# Reading a minibinder's interface with Arabidopsis VPS28 homolog 1

The target is vacuolar protein sorting-associated protein 28 homolog 1, from Arabidopsis thaliana: MEVKLWNDKREREMYENFAELYAIIKATEKLEKAYIRDLISPSEYETECQKLIVHFKTLSASLKDMVPNIERFAETYKMDCSAAVYRLVTSGVPATVEHRAAASASTSSSASVVAECVQNFITSMDSLKLNMVAVDQVYPLLSDLSASLNKLSILPPDFEGKIKMKEWLLRLSKMGASDELTEQQARQLHFDLESSYNSFMAALPNAGN

The starting design is an 81-residue minibinder: SALEEAKARLGRGMIQLFLDHLQKLRRIKSFEEQKQTARRIMEALLPLARLFDLSEEVLRRLVEAYERFEREVDAEEAAAQ

The site runs mainly along a target helix, from small and nonpolar residues (Ala111, Val114, Ala115, Val118), through a mixed middle (Gln119, Ile122, Thr123), to Asp126, Lys129 and Leu130. Asp144 lies nearby. The binder lays two helices against this surface. Below, residues numbered up to 81 are the binder's, and those with higher numbers are the target's.

All structures and effects on binding described here are computed, not measured. Each design is compared with the running best, initially the starting sequence.

## K24H+K29V

Q: What happens when binder Lys24 in helix 1 becomes histidine and Lys29 in the following loop becomes valine?

A: Predicted binding is about the same, so the running best stays. Lys24's salt bridge to target Asp144 and Lys29's hydrogen bond to Ser127 give way to glancing contacts. These polar links appear dispensable here, perhaps because water competes well for such partners.

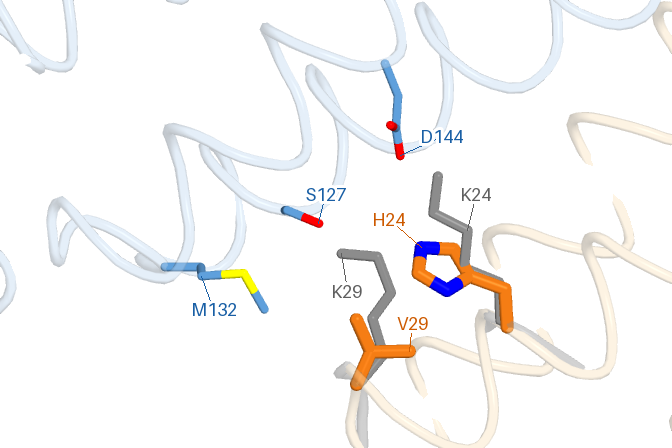
K24H and K29V near target Ser127, Met132 and Asp144, with the old binder laid onto the new pose; old side chains are gray, new ones orange and target residues blue. Here and below, any dashes link polar atoms that lie close in one sampled model; only those that persist from model to model count as bonds in the text.

## A2L

Q: How does leucine compare with alanine at position 2, at the start of the binder's first helix?

A: It leaves predicted binding essentially unchanged and is not kept. Ala2 has no steady partner, whereas Leu2 reaches target Glu98 and Ala101, outside the main site. An added contact need not improve a design.

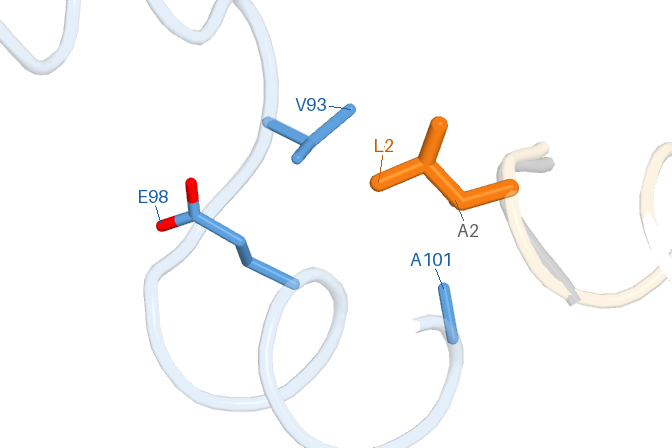
A2L with target Val93, Glu98 and Ala101.

## H21Q+E33W

Q: What if binder His21 in helix 1 becomes glutamine while Glu33 in helix 2 becomes tryptophan?

A: The design is predicted to bind far more weakly and is set aside. Like histidine, Gln21 rests against target Gln119 and hydrogen-bonds to Thr123. Trp33 keeps the contact with Leu130 and adds Lys129. Elsewhere, the salt bridge from binder Lys24 to Asp144 disappears, as does the packing of Thr37 against Thr123 and Arg40 against Asp126. The pair may disturb the surrounding fit, but this design cannot separate their effects.

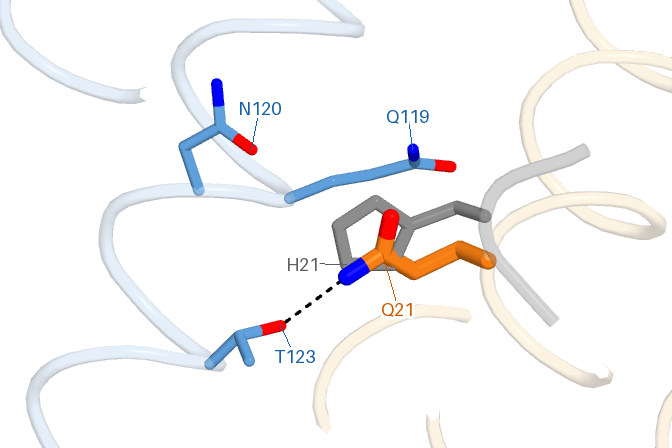
H21Q with target Gln119, Asn120 and Thr123.

## K24H+E33W

Q: How does the same tryptophan fare alongside histidine at binder position 24?

A: This is a poorer predicted binder, and neither change is kept. Trp33 spreads across target Asp126, Lys129 and Leu130, while His24 has no steady partner and Thr37 again leaves Thr123. Since K24H is tolerated alongside K29V, suspicion falls on the bulky ring among charged residues, although E33W is not tested alone.

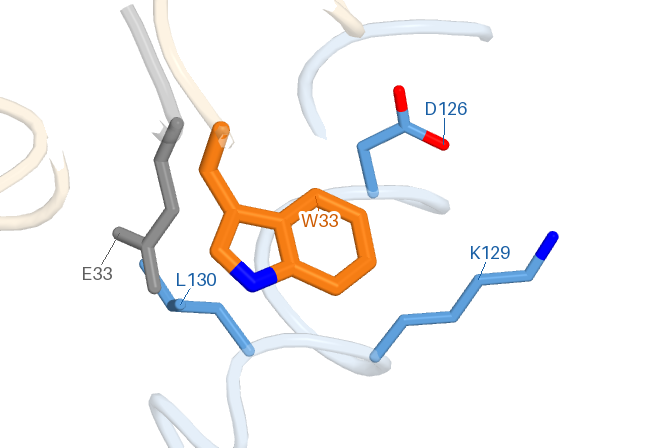
E33W with target Asp126, Lys129 and Leu130.

## R12E+H21N

Q: Within binder helix 1, what follows from reversing the charge at position 12 and putting asparagine at 21?

A: The result is a much poorer predicted binder, so the running best stands. Neither arginine nor glutamate at 12 steadily touches the target. Asn21 retains histidine's contacts with Gln119 and Thr123, yet binder Thr37 and Arg40 lose their packing against Thr123 and Asp126, respectively. A small amide may supply the hydrogen bond without replacing the ring's shape, though the charge reversal could also contribute.

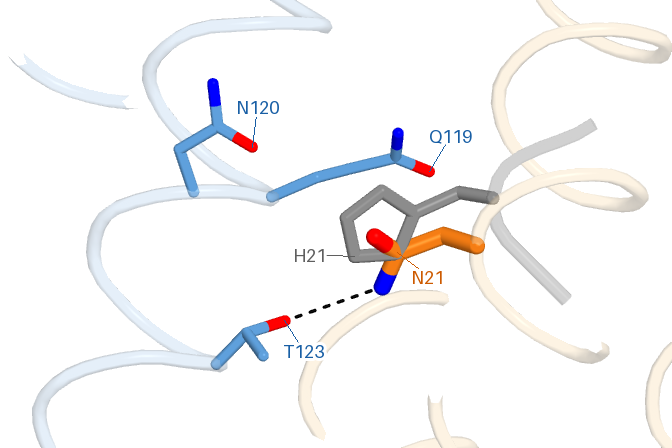
H21N with target Gln119, Asn120 and Thr123.

## F52V

Q: What does exchanging phenylalanine for valine do at the end of binder helix 2?

A: The design is predicted to bind more weakly, and Phe52 stays. Its ring lies against target Ala111, whereas valine only grazes Ala111 and Thr107. Binder Arg40 also loses contact with Ile122. An alanine leaves room above the target helix, and valine is probably too short to fill it.

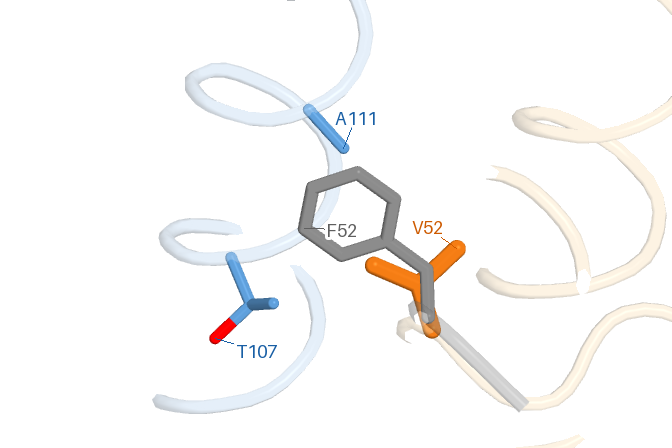
F52V with target Thr107 and Ala111.

## L3W

Q: Near the binder's amino terminus, Leu3 becomes tryptophan. What is the effect?

A: This design is predicted to bind more tightly and becomes the running best. Leu3 only brushes target Ala101 and Ser104, and Trp3 has no steady target contact, so the contacts do not explain the gain.

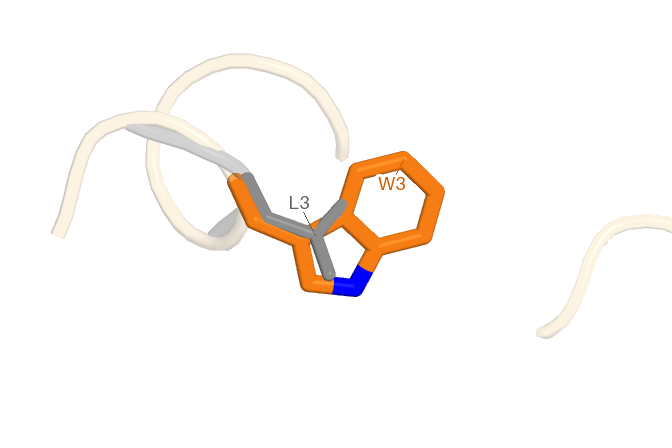
L3W, with the old binder laid onto the new pose and no target residue close enough to draw.

## D53G

Q: With Trp3 in place, what if Asp53, in the loop after binder helix 2, becomes glycine?

A: It makes a slightly better predicted binder, and Gly53 is carried forward. Neither residue has a steady target partner. Glycine removes a charge and allows more backbone conformations, which might help the loop beside Phe52, but the contacts offer no evidence for this.

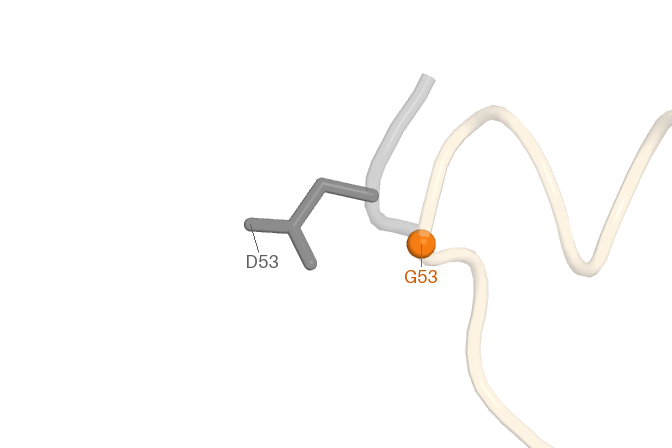
D53G, with no target residue close enough to draw.

## G13E+H21R

Q: How does binder helix 1 respond to two charged residues, glutamate at 13 and arginine at 21?

A: The pair is predicted to bind far more weakly and is dropped. Glu13 makes a hydrogen bond to target Ser108 that glycine lacks. Arg21 keeps histidine's partners and adds hydrogen bonds to Asn120 and the backbone of Gln119. However, the pose shifts, separating binder Lys24 from Asp144 and Thr37 from Thr123. The new bonds may come at the expense of overall fit, with either change responsible.

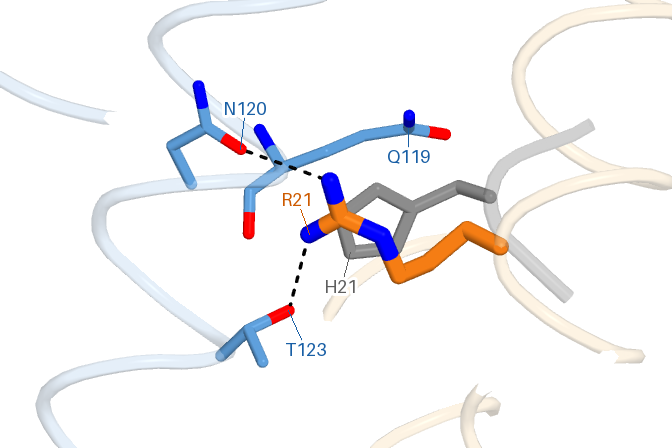
H21R with target Gln119, Asn120 and Thr123.

## I41M

Q: What happens when Ile41, in binder helix 2, becomes another nonpolar residue, methionine?

A: A far poorer predicted binder results, and Ile41 stays. Isoleucine sits against target Gln119 and Ile122 at the center of the site. With methionine, the complex cannot be modelled reliably, so no new contacts can be read. The compact, branched shape of isoleucine may matter as much as its nonpolar character.

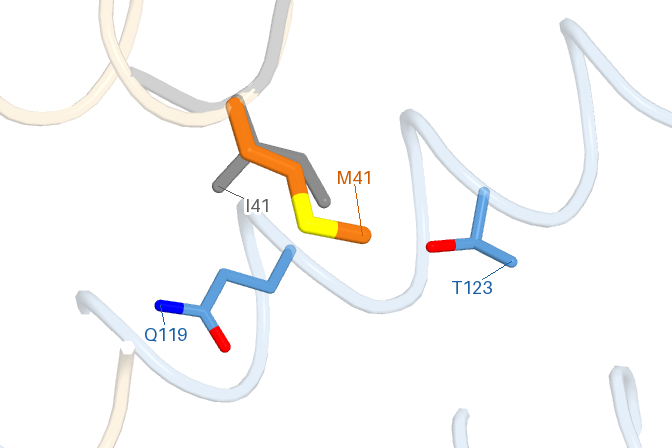
I41M with target Gln119 and Thr123, the old binder laid onto the new pose.

## L17V

Q: What comes of shortening Leu17, in binder helix 1, to valine?

A: Predicted binding holds about level, and the running best is unchanged. Leucine touches target Ser112; in a shifted pose, valine also meets Ala115 and Glu116. Binder Trp3 now reaches Val93, Val97 and Ala101, while Leu10 leaves Ala111. The rearrangement brings no clear net benefit.

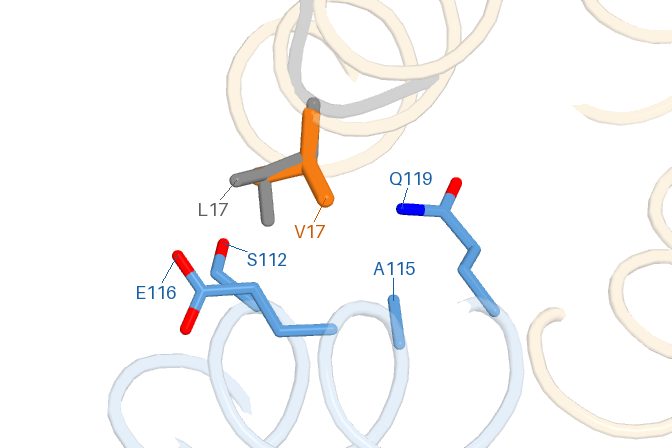
L17V with target Ser112, Ala115, Glu116 and Gln119, the old binder laid onto the new pose.

## L17V+E33A

Q: What if that valine comes with alanine in place of binder Glu33?

A: This design is predicted to bind slightly more tightly, and both changes join the running best. The pose shifts again, with Val17 meeting target Ser112, Ala115 and Glu116 and its backbone hydrogen-bonding to Gln119. Ala33 still touches Leu130.

Because L17V alone is about neutral, the small gain points to E33A, at least in this pairing. A methyl group may suit Leu130 better than a charge or a large ring does, and it removes an acid from the neighborhood of target Asp126.

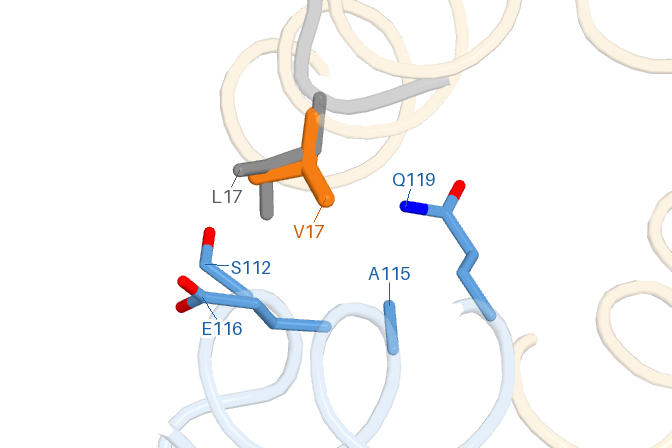
L17V with target Ser112, Ala115, Glu116 and Gln119.

## F52Y

Q: How does adding a hydroxyl to the ring of binder Phe52 affect the design?

A: It is about as good a predicted binder as before, and Phe52 is retained. Phenylalanine now touches target Ala111 and Val114, whereas tyrosine touches Thr107 and Ala111. Taken with F52V, this suggests that covering Ala111 matters and that either ring can do it.

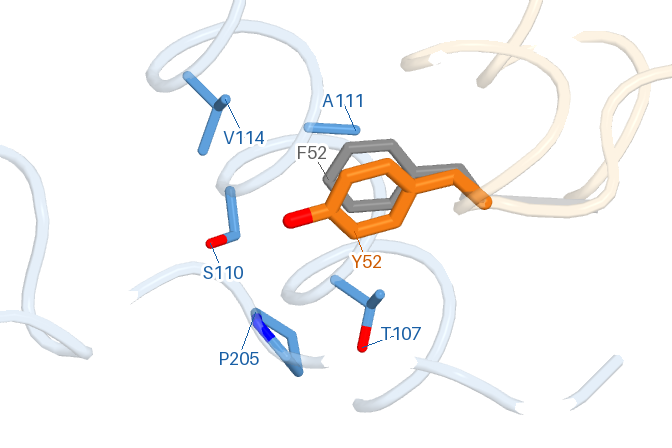
F52Y with target Thr107, Ser110, Ala111, Val114 and Pro205, the old binder laid onto the new pose.

## V17K+L25H

Q: What do lysine at 17 and histidine at 25 do in place of two nonpolar residues of binder helix 1?

A: Predicted binding hardly moves, and neither is adopted. Lys17 forms a salt bridge with target Glu116, but loses Ala115 and comes near the like charge of Lys151. His25 lies against Thr123, as leucine does. Attraction and repulsion may roughly cancel, so a salt bridge is best judged together with its neighbors.

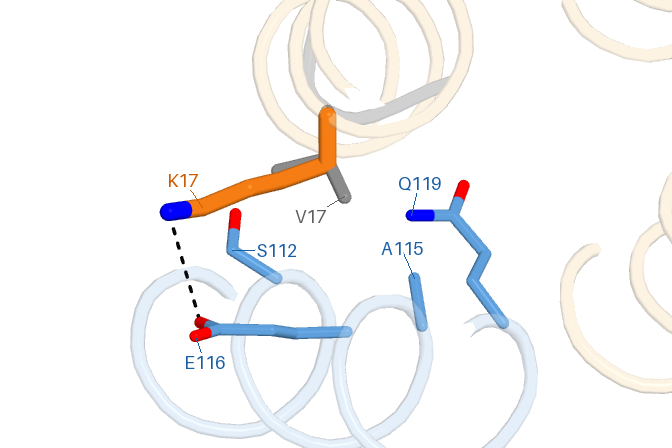
V17K with target Ser112, Ala115, Glu116 and Gln119, the old binder laid onto the new pose.

## H21Q

Q: What does glutamine at binder position 21 do as a single change?

A: The design is predicted to bind more weakly, so His21 stays. Glutamine preserves the contact with target Gln119 and the hydrogen bond to Thr123, but binder Leu25 and Thr37 both lose Thr123, and Val17 leaves Ser112. Histidine's ring may help seat these neighbors. Thr37 loses Thr123 in every His21 replacement, but also in the neutral F52Y design, so that loss alone is not a sufficient explanation.

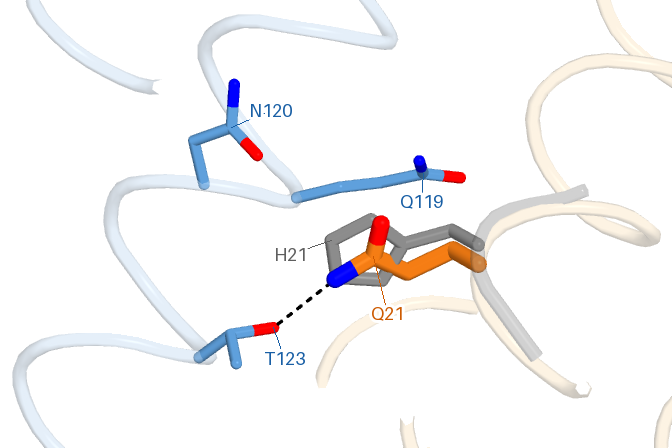
H21Q with target Gln119, Asn120 and Thr123.

## What this target wants from a binder

The best design overall carries L3W+L17V+E33A+D53G and is predicted to bind far more tightly than the start, with a confidently modelled interface.

Its sequence is: SAWEEAKARLGRGMIQVFLDHLQKLRRIKSFEAQKQTARRIMEALLPLARLFGLSEEVLRRLVEAYERFEREVDAEEAAAQ

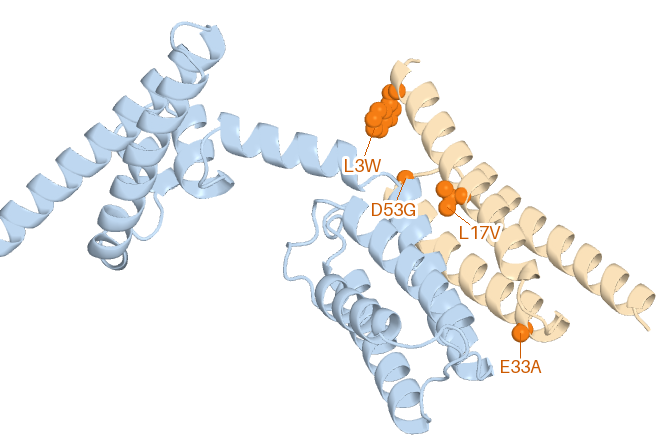
The whole final complex, with the target pale blue, the binder pale orange and the side chains that differ from the start as orange spheres.

The predictions favor a closely fitted center, with binder His21 against target Gln119 and Thr123, and branched Ile41 against Gln119 and Ile122. At one end, they favor an aromatic ring at binder position 52 over Ala111. Nonpolar Met14, Leu45 and Leu48 cover the target's Val114, Ala115 and Val118 patch, while binder Thr37 and Arg40 offer Asp126 a hydrogen bond and a salt bridge, though none of these five is varied.

Toward the other end, a small alanine at binder position 33, facing Leu130, is slightly favored alongside Val17. Positions 17, 24, 25 and 29 appear more forgiving. Trp3 and, slightly, Gly53 improve predicted binding for reasons the contacts leave open.

The predictions argue against replacing His21, putting methionine at 41 or shrinking 52 to valine, and less certainly against tryptophan at 33. They favor preserving the fit along the target helix over simply adding contacts.